# Nanobody variants against the YqcG toxin C-terminal domain

The target was a bacterial toxin YqcG C-terminal domain-containing protein.

Target sequence: MLDHPESISGTNARGQLASRSSWRDQTVQGAWDQAVDAPQGGKFCPSCGTTVNVAPKSGIARDWDMSHNPSWTNRTFEPDIVRSAVIDDYNEGVMLECPQCNRSAGNNDSRFGGQ

Starting nanobody, numbered sequentially along the chain: QVQLVESGGGLVQAGGSLRLSCAASGRISGIVSAGWYRQAPGKQRELVAAIFPNGGTRYGDFVKGRFTISRGNAKNTVYLQMNSLSVEDTAVYYCAALIFPPAPKPGPPEPFTKYWGQGTQVTVSS

All structures and effects here came from computational prediction, and real binding may differ.

## 1. V32I

The first mutation lengthened V32 in CDR1, which rested against target P46 and F112. The mutant scored level with the starting design, which remained the template. I32 kept the contact with target F112 but lost P46, so slightly more hydrophobic bulk seemed to offer nothing.

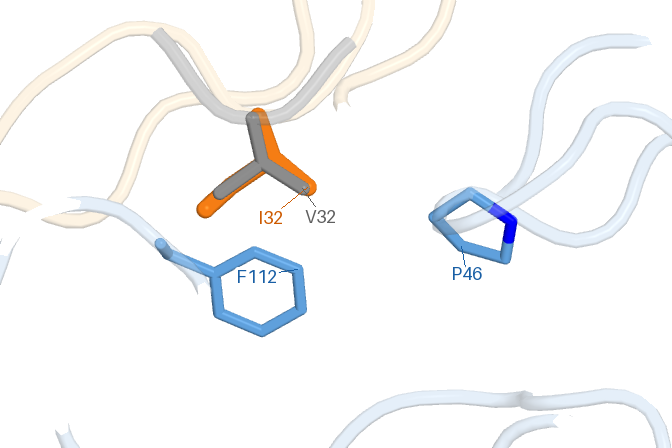
V32I beside target P46 and F112, with the old side chain gray, the new one orange and target residues blue. In every panel, a dashed line is a polar contact in that particular model; the text follows the consensus of the predictions, so the two can differ.

## 2. F52E/P104G/P109T

In CDR2, F52 lay across target F44, C45, P46, C48 and G49, while P104 and P109 in CDR3 touched target Q115 and P70, respectively. Replacing all three was predicted to weaken binding greatly, and the template was kept. The mutant could not be placed reliably on the target. Putting a charge against a largely nonpolar patch was a plausible cause, though removing the prolines may also have loosened CDR3.

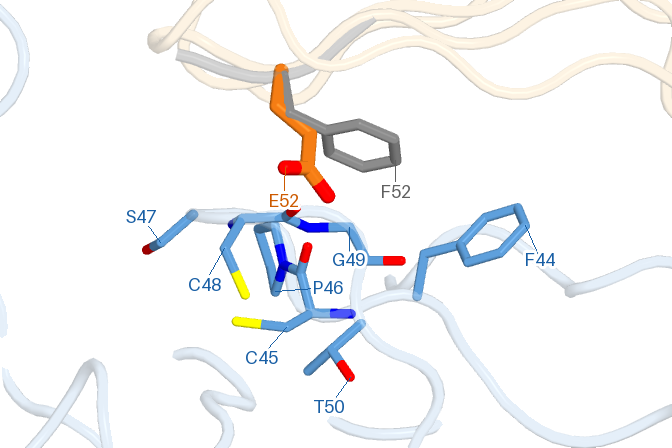
F52E laid onto the template's pose, with target residues F44 through T50.

## 3. K114N

K114 in CDR3 leaned on target Q34 and hydrogen-bonded to its backbone. Asparagine left predicted binding essentially unchanged and was not adopted. N114 preserved the hydrogen bond without the packing, and binder P53 lost contact with target F112. The lysine's length and charge appeared dispensable in this template.

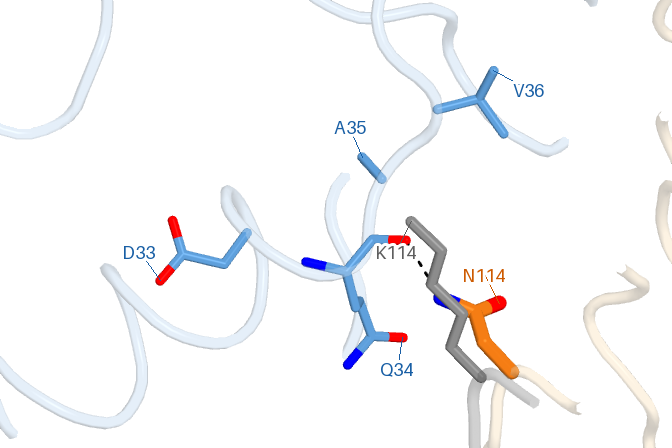
K114N with target D33, Q34, A35 and V36.

## 4. L98S

This mutation put a small polar residue in place of CDR3's L98, which touched target P46. The mutant scored about the same as the template, so leucine stayed. S98 hydrogen-bonded to the backbone of target Q34, and binder F112 traded target N69 for P46. Together with new contacts from binder Y37 and A50, this may have compensated for the missing leucine.

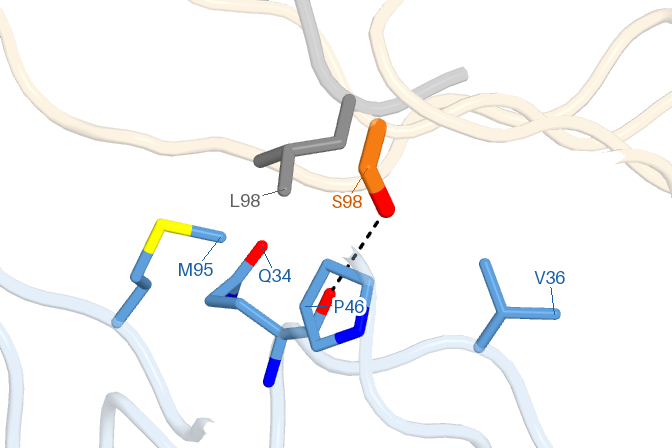
L98S among target Q34, V36, P46 and M95.

## 5. E110Y

E110 in CDR3 had no consistent partner on the target. Tyrosine made no appreciable difference to predicted binding and was not carried forward. Y110 only grazed target N69 and G93, suggesting a position too peripheral to use a ring. Contacts added by binder Y37, A50 and K114 brought no evident benefit either.

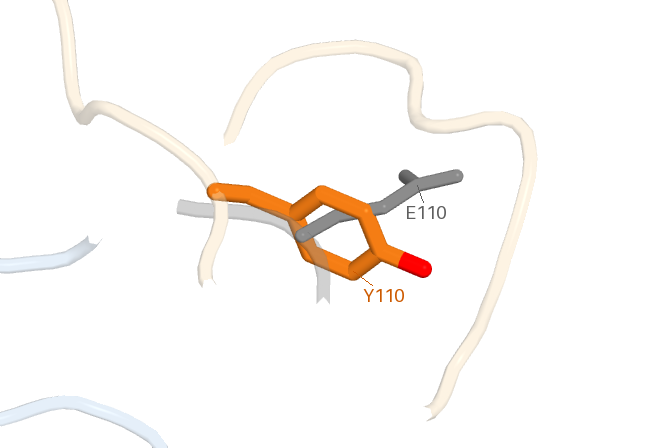
E110Y, with no target residue near enough to be drawn.

## 6. V32N

Binder V32, lying against target P46 and F112, was changed to a polar residue of similar size. The mutation was predicted to strengthen binding, and the mutant became the template.

N32 still touched target P46 and now hydrogen-bonded to the backbones of target P46 and F112. Its amide probably satisfied backbone groups that neither valine nor isoleucine could. Elsewhere, binder Y37 bonded to the backbone of target D37 and binder A50 met target F44, while target P46 exchanged its contacts with binder F52 and L98 for binder P53.

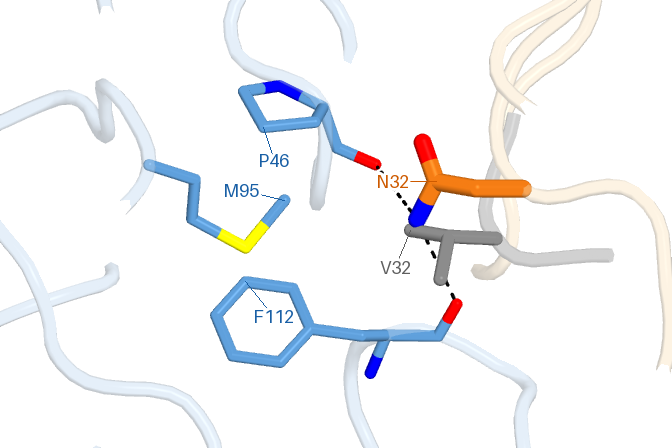
V32N with target P46, M95 and F112.

## 7. F52Q/F100H/P109W

These mutations affected separate patches. Binder F52 covered target F44, C48 and G49, binder F100 lay along target F112 to G114, and binder P109 met target P70, R75 and E92. The mutant scored far below the template and was dropped. No dependable bound arrangement emerged. Loss of the nonpolar ring at 52 was again a suspect, but its effect could not be separated from those of the polar histidine and bulky tryptophan.

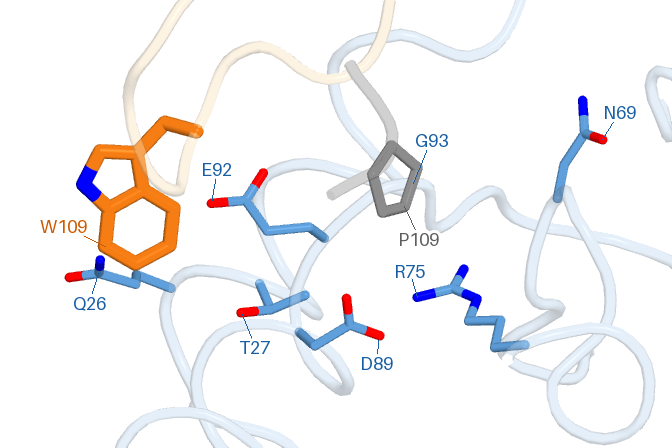
P109W laid onto the template's pose, near target N69, R75, D89 and E92.

## 8. P53A/P108R/T113H

P53 in CDR2 sat against target P46, S47 and F112. In CDR3, P108 only brushed target D89, and T113 made no lasting contact. The combination scored above the template and replaced it.

Binder A53 formed a backbone-to-backbone hydrogen bond with target P46, and its neighbor N54 did likewise with target S47. R108 made a salt bridge with target D89 and bonded to the backbone of target T76, whereas H113 scarcely reached target Q34. Replacing proline frees a backbone NH, which may have let CDR2 pair with the target loop. The new charge pair could also have helped, and no mutation was tested alone.

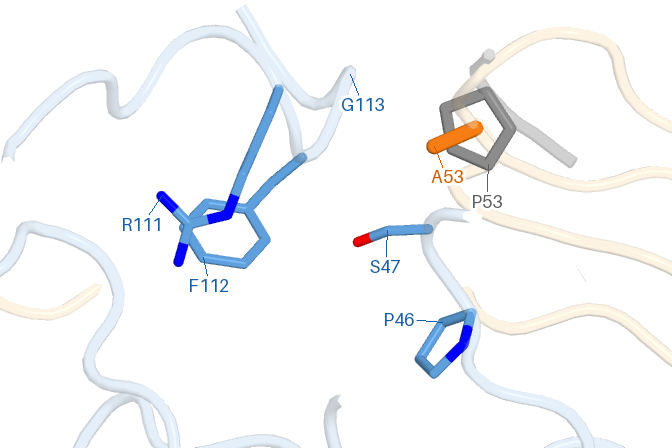
P53A with target P46, S47, R111, F112 and G113.

## 9. F52I

Binder F52, now spanning target F44, P46, C48 and G49, was exchanged for a branched aliphatic residue. This was predicted to weaken binding, so phenylalanine was retained. I52 touched target S47 in place of P46, and the backbone pairing of binder A53 and N54 disappeared. Hydrophobicity alone seemed insufficient, perhaps because the flat ring held CDR2 in register with the target loop.

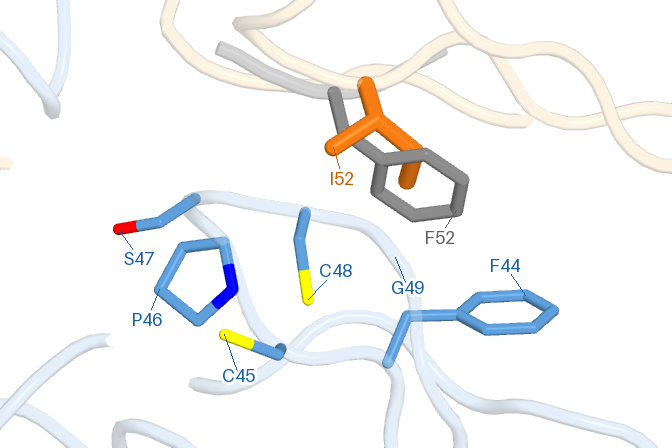
F52I against target residues F44 through G49.

## 10. N32W

In the template, binder N32 hydrogen-bonded to the backbone of target F112. The tryptophan mutant scored on a par with it, and asparagine stayed. W32 spread over target P46, S47, M95, R111 and F112 and hydrogen-bonded to S47. However, framework Y37 lost its bond to target D37, and framework L47 left target P39 and F44. The local gains may have been offset by these losses.

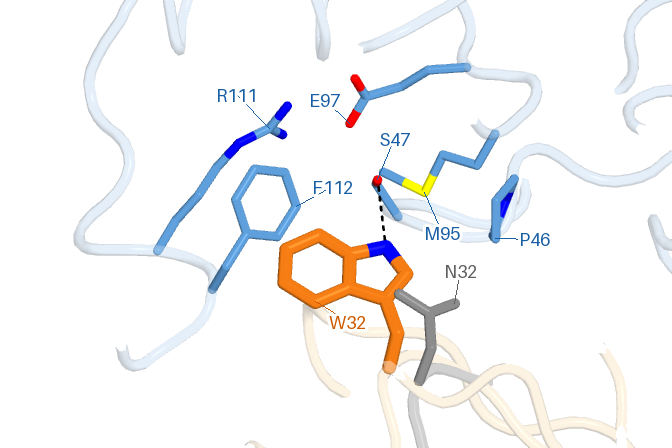
N32W with target P46, S47, M95, R111 and F112.

## 11. F112V

The binder's own F112, in CDR3, contacted target Q34, G93, V94 and M95. Shrinking it to valine had little effect on predicted binding, and the template stood. V112 retained only target M95, which suggested that the ring's broad footprint contributed little.

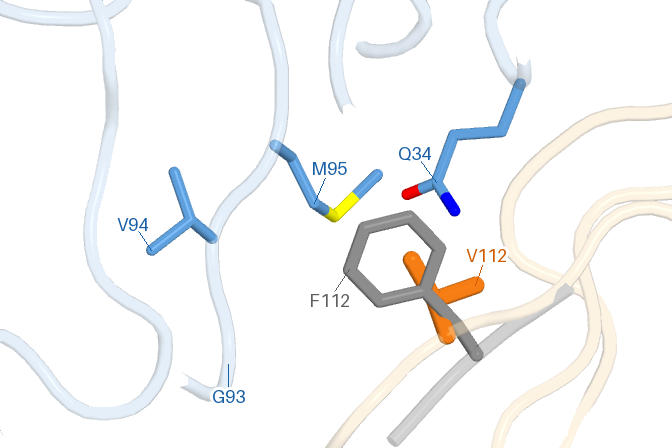
Binder F112V with target Q34, G93, V94 and M95.

## 12. F100L

F100 in CDR3, which ran along target F112, G113 and G114, was reduced to leucine. The mutant scored above the template and took its place.

L100 touched only target F112, but new contacts appeared nearby. Binder A53 paired with the backbone of target Q115, and framework R71 reached target G114. Binder F112 also traded target Q34 for N69. The smaller side chain may have let the target's C-terminal tail settle against the nanobody while preserving a hydrophobic contact.

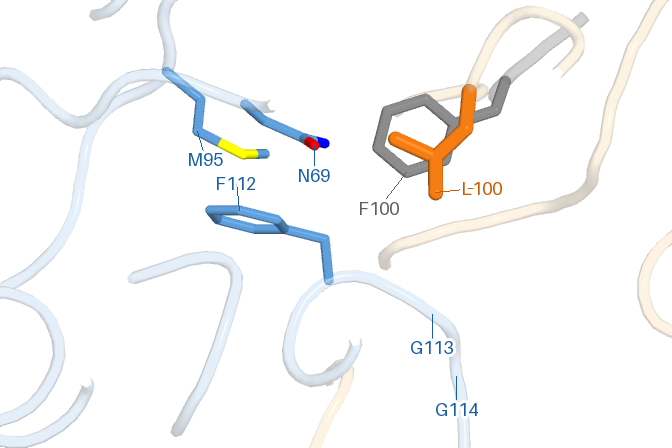
F100L with target N69, M95, F112, G113 and G114.

## 13. F52Y

This mutation added a hydroxyl to binder F52, the ring over target F44, P46, C48 and G49. A large weakening of binding was predicted, and the template was kept. Y52 no longer reached target F44, while framework Y37 and L47 lost target D37 and P39, respectively. The site probably could not accommodate a polar extension at the ring's tip without displacing the adjacent framework.

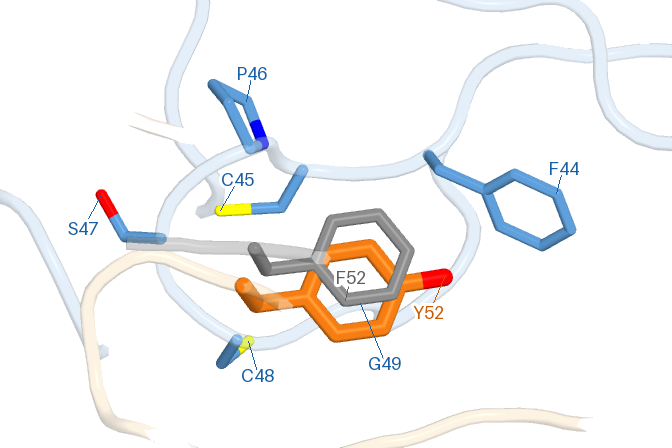
F52Y against target residues F44 through G49.

## 14. R108S

R108 in CDR3 made only marginal contact with target D89 in the current template. With serine there, the mutant scored below the template, so arginine stayed. S108 had no steady partner, and binder Y37, F112 and K114 lost interactions with target D37, V94 and D33, respectively. The local contacts did not explain the decline well, although longer-range attraction between arginine and target D89 may have mattered.

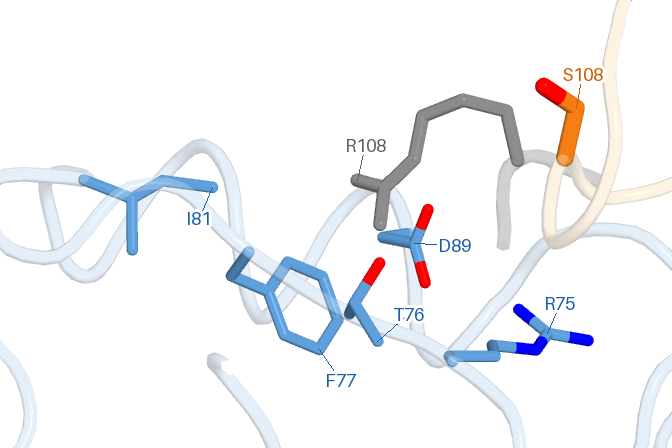
R108S with target R75, T76, F77, I81 and D89.

## 15. A53Y

Binder A53 paired with the backbones of target P46 and Q115 and touched target S47. Tyrosine was predicted to weaken binding and was not adopted. Y53 kept target P46 and S47, reached R111 and G113, and bonded to the backbone of S110. The bond to target Q115 vanished, however, as did binder R71's contact with target G114. The large ring likely crowded the target's tail.

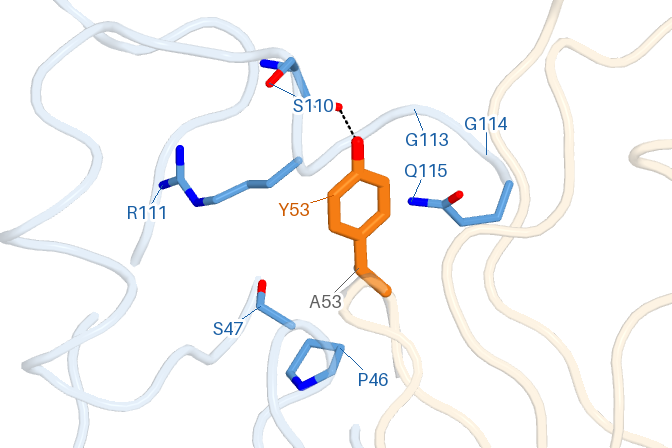
A53Y with target P46, S47, S110, R111 and G113 through Q115.

## 16. A53T/N54I/R58S

All three mutations lay in CDR2. A53 paired with the backbones of target P46 and Q115, N54 paired with target S47 and touched C48, and R58 lay on target F44 while bonding to the backbone of G49. The mutant scored below the template and was set aside.

T53 and I54 maintained backbone pairing with the target's P46–S47 loop and reached target R111, but the bond to target Q115 was lost. S58 kept target F44 without bonding to G49. Binder R71 and L100 also lost target G114 and F112, respectively. A disturbed tail or the shortened side chain at 58 could have been responsible, but no single mutation could be blamed.

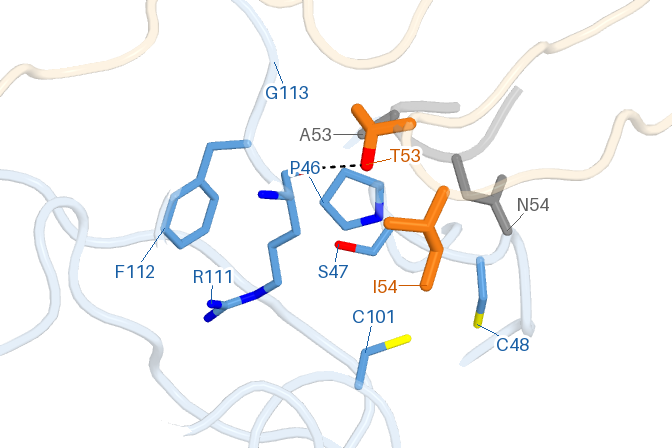
A53T and N54I with target P46, S47, C48, R111, F112 and G113.

## What the predictions favored

The best design was mutant 12, which carried V32N/P53A/F100L/P108R/T113H and scored far above the starting nanobody.

Final sequence: QVQLVESGGGLVQAGGSLRLSCAASGRISGINSAGWYRQAPGKQRELVAAIFANGGTRYGDFVKGRFTISRGNAKNTVYLQMNSLSVEDTAVYYCAALILPPAPKPGRPEPFHKYWGQGTQVTVSS

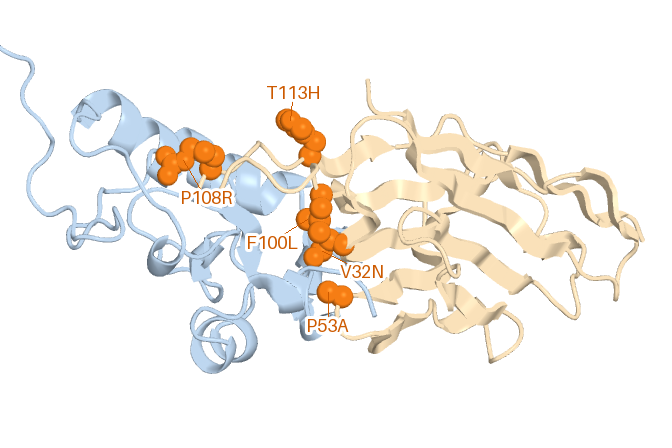
The final complex, with the target pale blue, the binder pale orange and side chains that differ from the start as orange spheres.

The modelled interface centered on target F44 to G49, and the predictions favored phenylalanine at binder position 52 to cover that stretch. Beside it, a small residue with a free backbone NH appeared to suit position 53, where alanine joined N54 in pairing with the target backbone. Binder Y37, L47, A50 and R58 extended the interface over target D37, P39 and F44, though none was varied alone.

Near the target's C-terminus, the predictions favored a hydrogen-bonding side chain at binder position 32, with asparagine sufficient and tryptophan no better, and leucine over phenylalanine at 100. Near target D89, they preferred arginine to serine at binder position 108. Binder positions 98, 110, 112 and 114 each tolerated the one substitution tried.

The predictions argued against an aliphatic or hydroxyl-bearing replacement for binder F52, and probably against charged or amide residues there, although those were tested only in combinations. They also disfavored removing the arginine at 108 and placing large rings at 53 or 100, where the target's tail seemed to need room.